User: The target is a PqqD family protein of the HPr-rel-A system, from Alphaproteobacteria.

Target sequence: MSAGPNNDDWVWVANPDHYILHEIGDSTFAFSRVSGTTHMLNLVSRAMLDYLAEHPKTLTQIIAGFAAYLEVPPEECPSGVVRRLFGELDEVGLVERVEP

Starting antibody Fv, numbered sequentially along each chain: VH: DVQLQESGPSLVKPSQTLSLTCSVTGDSISRGRWSWIRKFPGNRLEYMGYVWGGDYTGYNPSLKSRISITRDTSKNQYYLDLNSVTTEDTATYYCANGSFDYWGQGTLVTVSA VL: DIVLTQSPATLSVTPGNSVSLSCRASQSIYDVLHWYQQKSHESPRLLIKFADTRASGIPSRFSGSGSGTDFTLSINSVETEDFGMYFCQQSYRLLSTFGGGTKLEIK

In silico complex, binder last:
């Protein structure tokens, strides 16, 4: 679901100034300074957040590069999985679109 | 320990391009956001803009037609080009990292005929 | 653009007294506001991040408060090394902005 193919060129970022991360075991709790709500992230969702915090990226770039970022084979990060992980972060407001 | 150092000319003539270099040691500019800020006579600070990984940039709208910020990760340097300067561009120019906890010493650039 | 308005423009104080500096944002920036000190011929030094959190190495006489649009930097028992310029900065937007500054000077 989420962004369609014509939206894959939109630029997204995780702005670290908008949230606080607190790690407990393998879980990360992300408190949004904007919404005032807390979200639990597993290791892979946390990795996606960190990947988007490194610098802005299009969804096309995320799909192409996320497996390498995780140091796993490309077949472990098919585009559908990457789109779902991204969509979950967007849904809770931890990533934002960079206006042109 | 992260260090930033500005370099470039101290005097530029009106209508020319002001070009400055920020040299960074102790961290890689390939990651994170890297900024230029200036302080005018009278102690007003102005955020000029940034360059980020993937060569993404953002510029202060008041400068957008005249400013360019670029980087060379192989030299661990990033650059400011400000076109068509006037005497109103006389200021001390600073480079700073993305969290603004490390700043260069600043370099005074005077724009004068 | 988010405009930060600092007041007063100049504040004269006798060392040992306490002061408060104001920064007002033109729209809510939540708590994404930072305070800097700049002495003559020096680069800005980060004092307070995210409205109320002291940066590393900053004396406890500096404190910050506020959220939304109204923010305060407090200096308890001002010392002679505290004189200089103070700036607020928002980083809520990717393009940051600074306030106009408050000059803290000896009375």
């Amino acid at each position: 679901m989420s962004a369609g193919p014509n939206n894959d060129d939109w630029v997204w970022v995780a702005n670290p100034d908008h949230y606080i991360l607190h790690e407990i075991g393998d879980s990360t709790f992300a408190f949004s300074r904007v919404s005032g709500t807390t979200h639990m992230l597993n290791l892979v969702s946390r990795a996606m957040l960190d990947y988007l915090a490194e610098h802005p990226k299009t969804l096309t770039q995320i799909i192409a590069g996320f497996a390498a970022y995780l140091e796993v084979p490309p077949e472990e990060c098919p585009s559908g999985v990457v789109r779902r992980l991204f969509g979950e972060l967007d849904e809770v407001g931890l990533v934002e679109r960079v206006e042109p | 320990d992260v260090q930033l150092q500005e370099s470039g000319p101290s005097l530029v003539k009106p209508s020319q391009t002001l070009s400055l270099t920020c040299s960074v040691t102790g961290d890689s500019i390939s990651r994170g956001r890297w900024s230029w800020i200036r302080k005018f006579p009278g102690n007003r600070l102005e955020y000029m803009g940034y360059v980020w990984g993937g060569d993404y940039t953002g510029y202060n709208p008041s400068l957008k037609s005249r400013i360019s910020i670029t980087r060379d990760t192989s030299k661990n340097q990033y650059y400011l080009d400000l076109n068509s300067v006037t005497t109103e561009d006389t200021a001390t120019y600073y480079c700073a990292n993305g969290s603004f906890d490390y700043w260069g010493q600043g370099t005074l650039v005077t724009v004068s005929a | 653009d988010i405009v930060l308005t600092q007041s007063p423009a100049t504040l004269s104080v006798t060392p040992g007294n306490s002061v408060s500096l104001s920064c007002r944002a033109s729209q809510s920036i939540y708590d994404v506001l930072h305070w800097y000190q700049q002495k003559s011929h020096e680069s800005p030094r980060l004092l307070i991040k995210f409205a109320d959190t002291r940066a590393s190495g900053i004396p406890s006489r500096f404190s910050g408060s506020g959220s939304g649009t109204d923010f305060t930097l407090s200096i308890n028992s001002v010392e002679t090394e505290d004189f200089g310029m103070y700036f607020c900065q928002q980083s809520y937007r990717l393009l940051s902005t600074f306030g106009g500054g408050t000059k803290l000077e000896i009375k």

All structures and effects discussed here are computed, and real binding may differ.

What happens if the starting template gets heavy G53A, heavy G54L and light Y92L?

Advisor: The predicted effect is neutral, so the template stays. In CDR-H2, both glycines only graze target H55, and their replacements rest against it. In CDR-L3, leucine keeps the tyrosine's side-chain contact and backbone hydrogen bond with target H18. The added contact brings no evident gain.

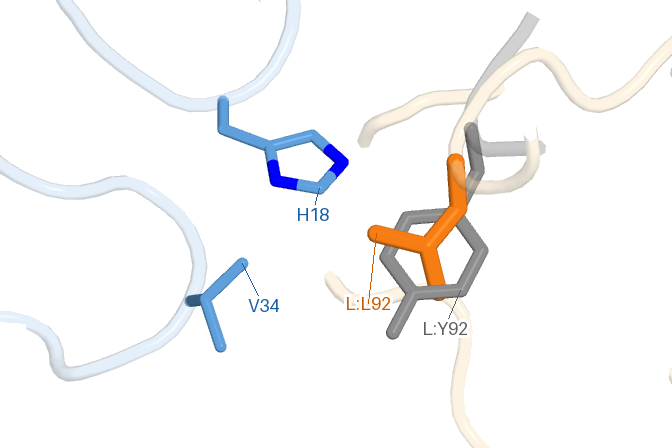
Light Y92L near target H18 and V34, with the old side chain gray, the new one orange and target residues blue. The close-ups each come from a single predicted structure, whose polar contacts are dashed; the text counts only contacts that most of the models share.

User: What about heavy G53A with light F50L and S91R?

Advisor: This mutant is expected to hurt badly and is set aside. It cannot be placed reliably on the target, so its contacts are unknown. In the template, light F50 in CDR-L2 lies against target D17 and R33, and light S91 in CDR-L3 hydrogen-bonds to D17. Arginine could complement that aspartate's charge but may be too long to fit.

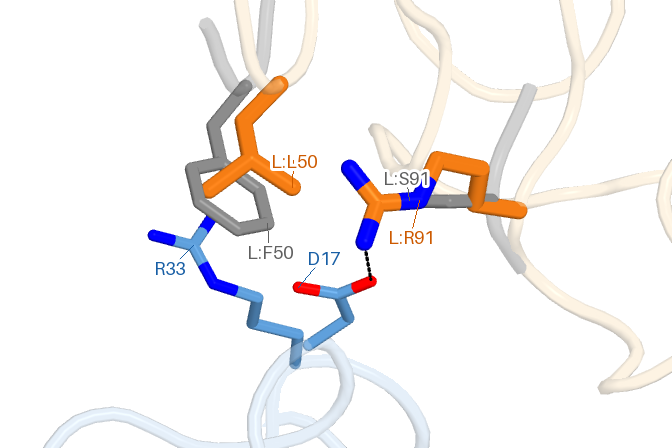
Light S91R and F50L beside target D17 and R33.

User: And light Y30W, F50Y and S91R?

Advisor: The predicted effect is strongly negative, again with no dependable binding geometry, and the template stands. Light Y30 in CDR-L1 normally covers target V34, and all three edits add bulk. Sharing light S91R with the previous mutant makes that edit a suspect, though it is never alone.

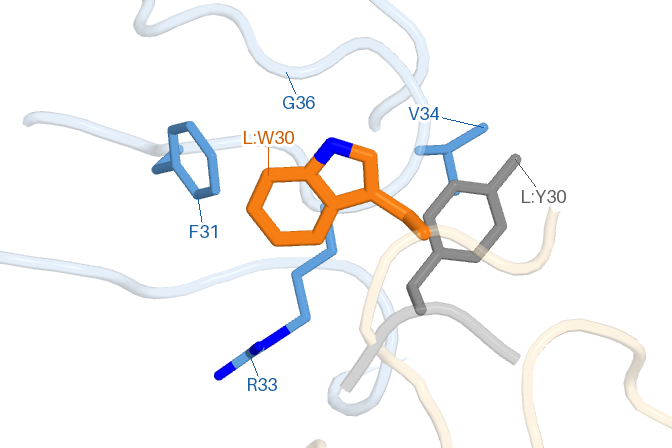
Light Y30W among target F31, R33, V34 and G36.

User: How do light Y30N, F50Y and S91Y fare?

Advisor: They are predicted to destabilize the complex and are dropped. Light N30 trades nonpolar contact with target V34 for hydrogen bonds to the backbone of R33 and V34. Light Y50 bonds to target D17's backbone, and light Y91 to target N15 and H18. However, backbone hydrogen bonds between heavy W52 and target E54, and between light Y92 and target H18, disappear. The new bonds may not repay the rearrangement.

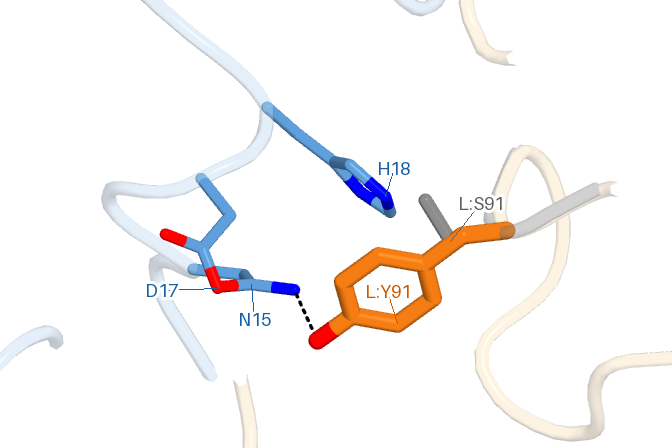
Light S91Y near target N15, D17 and H18, with the old binder laid onto the new pose.

User: What do heavy G32K, heavy Y56T and light D31W do?

Advisor: They are expected to hurt severely, so none is kept. No trustworthy pose emerges. Threonine cannot match the reach of heavy Y56, which spans target V11 and P56 and hydrogen-bonds to Q61. Tryptophan removes the charge that pairs light D31 with target R33. Either loss could outweigh any benefit from a CDR-H1 lysine near target E54.

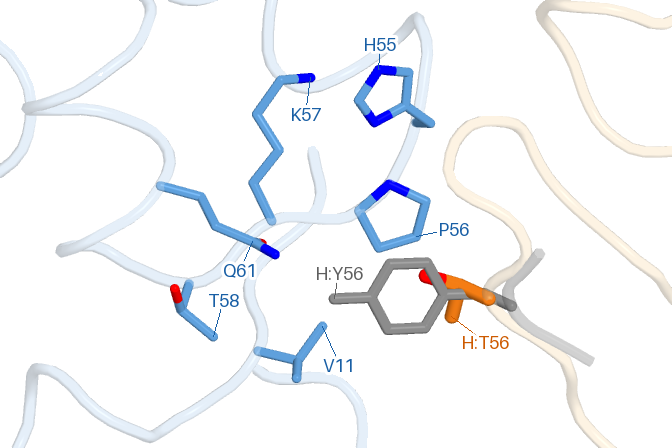
Heavy Y56T near target V11, P56 and Q61.

User: Suppose the edits are heavy G32R, heavy G53Q and light S91N.

Advisor: A large destabilization is predicted, leaving the template unchanged. The binder's position is too uncertain to read contacts. The heavy glycines skim target E54, H55 and P56, where long side chains might crowd, and asparagine may not reproduce light S91's bond to target D17.

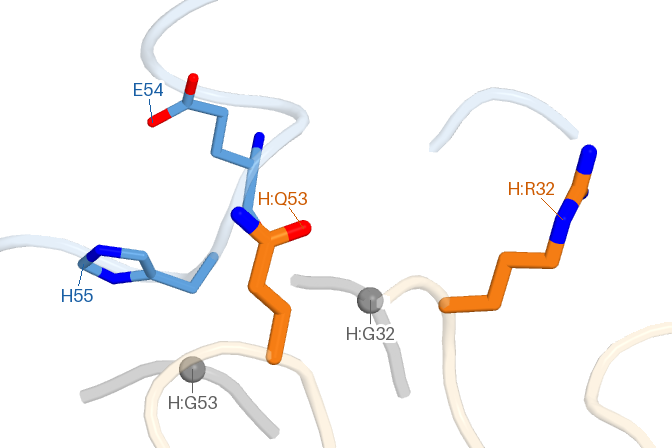
Heavy G53Q and G32R beside target E54 and H55.

User: What about heavy G54N with light T53E and R93K?

Advisor: This combination is expected to help and becomes the template. Where glycine offered little, heavy N54 lies against target H55 and hydrogen-bonds to it and to P56's backbone. The light positions, previously without steady contacts, form salt bridges: E53 with target R33, and K93 with target E99. Heavy W52 loses its hydrogen bond to target E54, while heavy Y56 reaches target V98. Matching polar partners plausibly explains the gain, though no edit can be singled out.

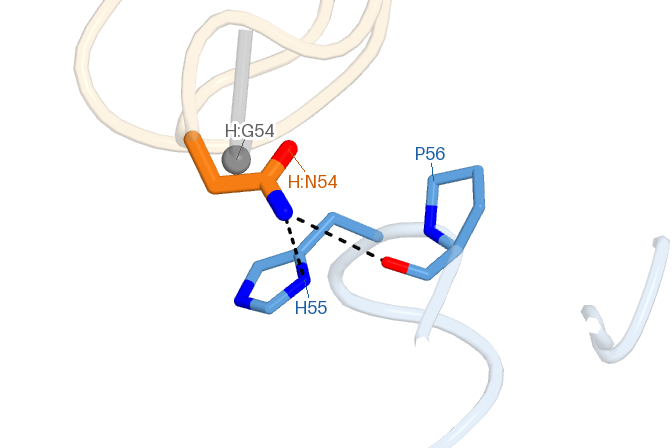
Heavy G54N beside target H55 and P56.

User: How does that template respond to heavy Y56D with light D31L and S91A?

Advisor: The predicted effect is heavily negative, and the edits are discarded. Heavy D56 keeps target P56 but loses V11 and V98, nonpolar partners poorly suited to a short, charged side chain. Light L31 gives up the salt bridge to target R33, and light A91 the hydrogen bond to target D17. Their new backbone bonds, to target V34 and H18 respectively, apparently cannot compensate.

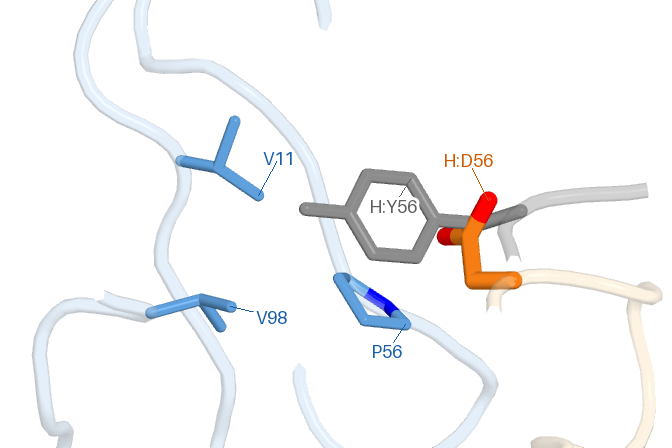
Heavy Y56D near target V11, P56 and V98.

User: And heavy D55G with light L94Y?

Advisor: The pair is predicted to destabilize the complex considerably and is not adopted. Heavy position 55 has no steady target contact either way. In CDR-L3, light L94 rests on target V98, whereas tyrosine moves to V13 and N15 and hydrogen-bonds to the backbone of A14 and N15. Heavy Y56 also loses target V98, so uncovering that valine may be the cost.

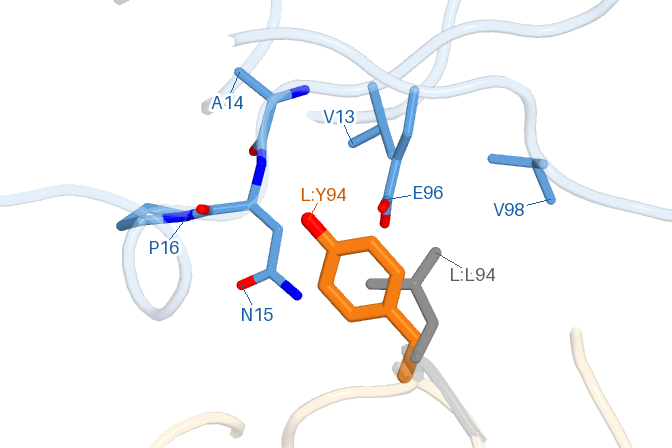
Light L94Y among target V13, A14, N15 and V98.

User: What comes of heavy G32Y, heavy W52Y and light V32L?

Advisor: The predicted effect is positive, and all three enter the template. Heavy Y32 lies across target A53 and E54 and forms a backbone hydrogen bond with E54, which glycine hardly reached. Heavy Y52 gives up target V13 but retains E54, H55 and P56. Light L32 extends beyond valine to meet target D17 and H18, and light S91 settles against D17. Together they seem to fill gaps, although heavy N54 loses its hydrogen bond to target H55.

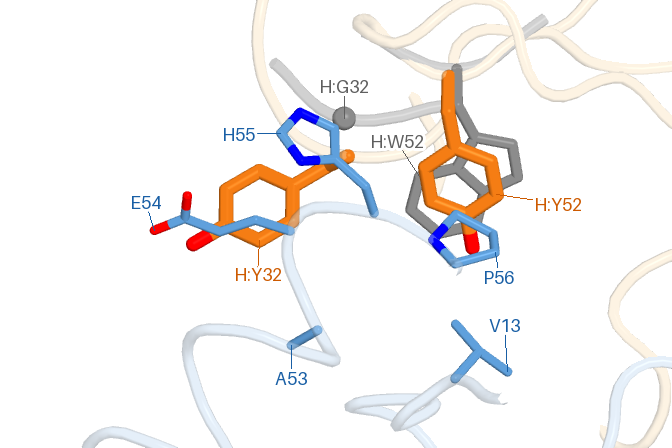
Heavy W52Y and G32Y near target V13, A53, E54, H55 and P56.

User: What if heavy Y32L, light Y30I and light Y92H follow?

Advisor: They are expected to hurt, so the tyrosines stay. Heavy L32 keeps the backbone bond but loses side-chain contact with target A53 and E54. Light H92 likewise keeps its backbone bond while no longer covering target H18 and V34. Light I30 still meets V34. Reduced surface coverage is the likely cause.

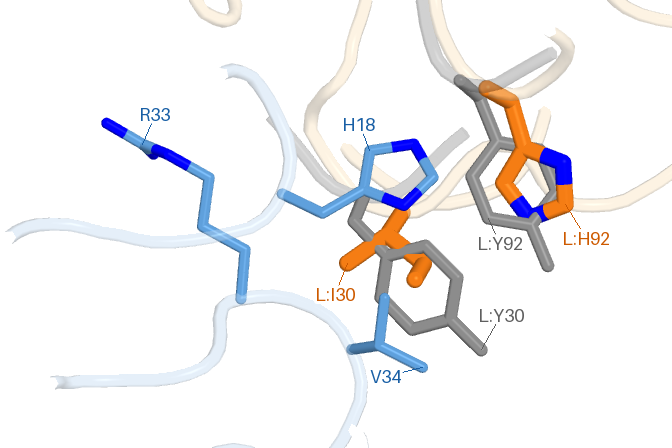
Light Y92H and Y30I near target H18, R33 and V34.

User: How about heavy D55G and F100L?

Advisor: This mutant is predicted to stabilize the complex and takes over as the template. Neither position, in CDR-H2 and CDR-H3 respectively, steadily touches the target before or after, so contacts do not explain the gain. Heavy D55G's presence here suggests that light L94Y was the trouble in their earlier pairing, though the template differed.

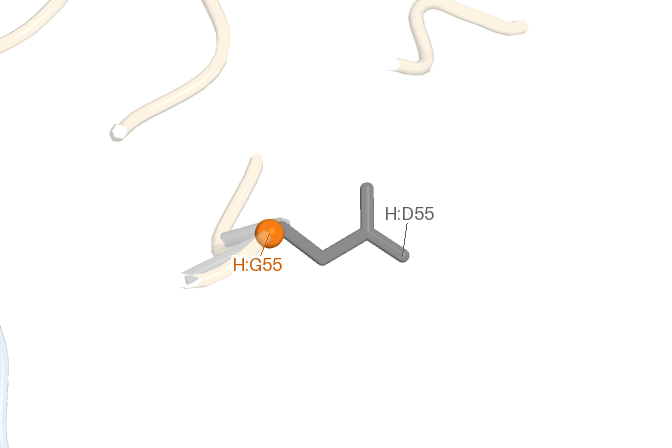
Heavy D55G, with no target residue close enough to be drawn.

User: What do heavy N54G, heavy Y56M and light F50D do?

Advisor: They are expected to hurt a great deal and are left out. Heavy G54 loses the bond to target P56's backbone and most contact with H55, and heavy M56 misses target V11. Light D50 gains a salt bridge with target R33 but leaves D17, which now pairs with heavy R33. Heavy Y52 and light L32 also lose contacts, suggesting that the new charge pairs cannot replace a close fit.

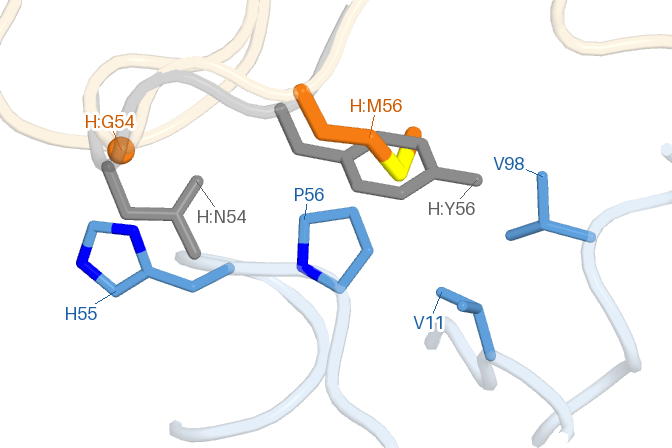
Heavy Y56M and N54G near target V11, H55, P56 and V98.

User: And heavy Y50E, heavy N54Y and light D31P?

Advisor: The predicted effect is sharply negative, and the template holds. Heavy E50 loses the tyrosine's faint contact with target V98. Heavy Y54 still meets target H55 but lacks asparagine's bond to P56. Light P31 touches target R33 without balancing its charge. Backbone bonds from heavy S30 and Y32 also vanish, hinting that CDR-H1 is displaced.

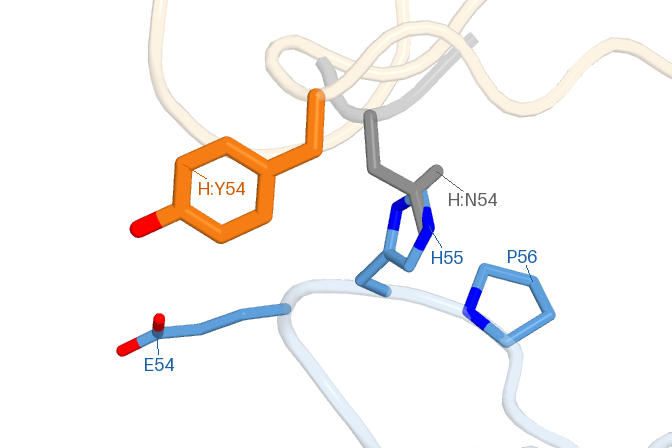
Heavy N54Y beside target E54, H55 and P56.

User: What about heavy R31K, heavy Y32L and light L94W?

Advisor: Marked destabilization is predicted, so these are not carried forward. Heavy K31 preserves arginine's salt bridge with target E54, but heavy L32 again loses the ring's contacts. Light W94 keeps only target V98, whereas leucine in this template also reaches V13 and N15. As with tyrosine there, a large ring may fit poorly.

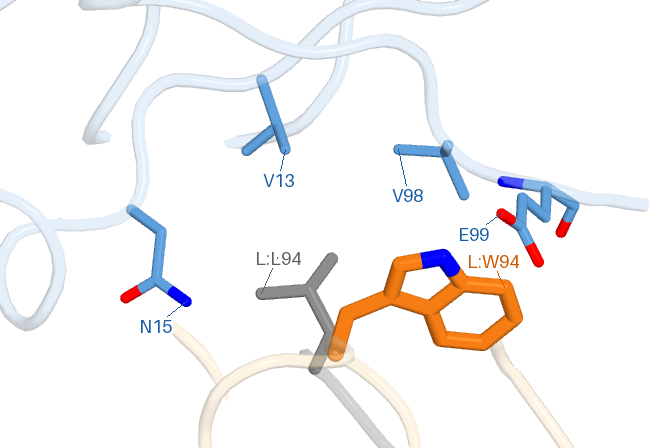
Light L94W near target V13, N15, V98 and E99.

User: Which design comes out best, and what does this target want?

Advisor: The best carries heavy G32Y, W52Y, G54N, D55G and F100L, with light V32L, T53E and R93K. It is predicted to be far better than the start, with a confidently modelled interface.

Its sequence is: VH: DVQLQESGPSLVKPSQTLSLTCSVTGDSISRYRWSWIRKFPGNRLEYMGYVYGNGYTGYNPSLKSRISITRDTSKNQYYLDLNSVTTEDTATYYCANGSLDYWGQGTLVTVSA VL: DIVLTQSPATLSVTPGNSVSLSCRASQSIYDLLHWYQQKSHESPRLLIKFADERASGIPSRFSGSGSGTDFTLSINSVETEDFGMYFCQQSYKLLSTFGGGTKLEIK

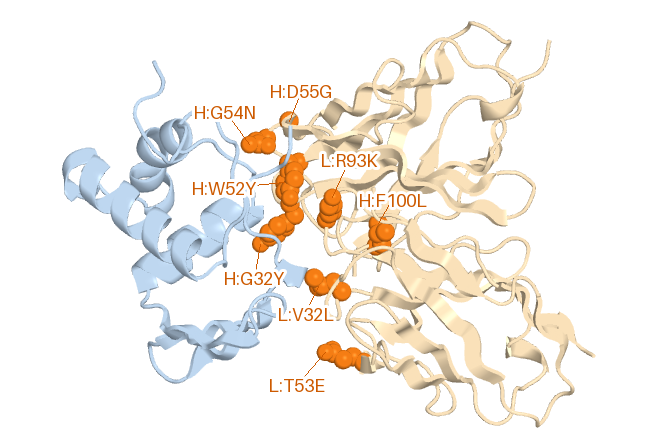
The whole final complex, with the target pale blue, the binder pale orange and side chains that differ from the start as orange spheres.

Because edits came in groups, individual preferences are inferences. Along target A53 to P56, the predictions favor tyrosines at heavy 32 and 52, a positive charge at heavy 31 for E54, and asparagine at heavy 54 to bond with P56's backbone. Heavy Y56 and light L94 suit the nonpolar surface around target V11, V13 and V98.

At target R33, the predictions favor acidic side chains at light 31 and 53 beside the ring of light F50. Target D17, H18 and V34 suit a small hydroxyl at light 91, leucine at light 32 and tyrosines at light 30 and 92. Light K93's salt bridge does not persist in the final model, so its value is uncertain.

The predictions argue against replacing light S91 or D31, shrinking heavy Y56, putting long basic side chains at heavy 32, or placing a large ring at light 94. They also disfavor new hydrogen bonds or salt bridges that come at the expense of the existing fit.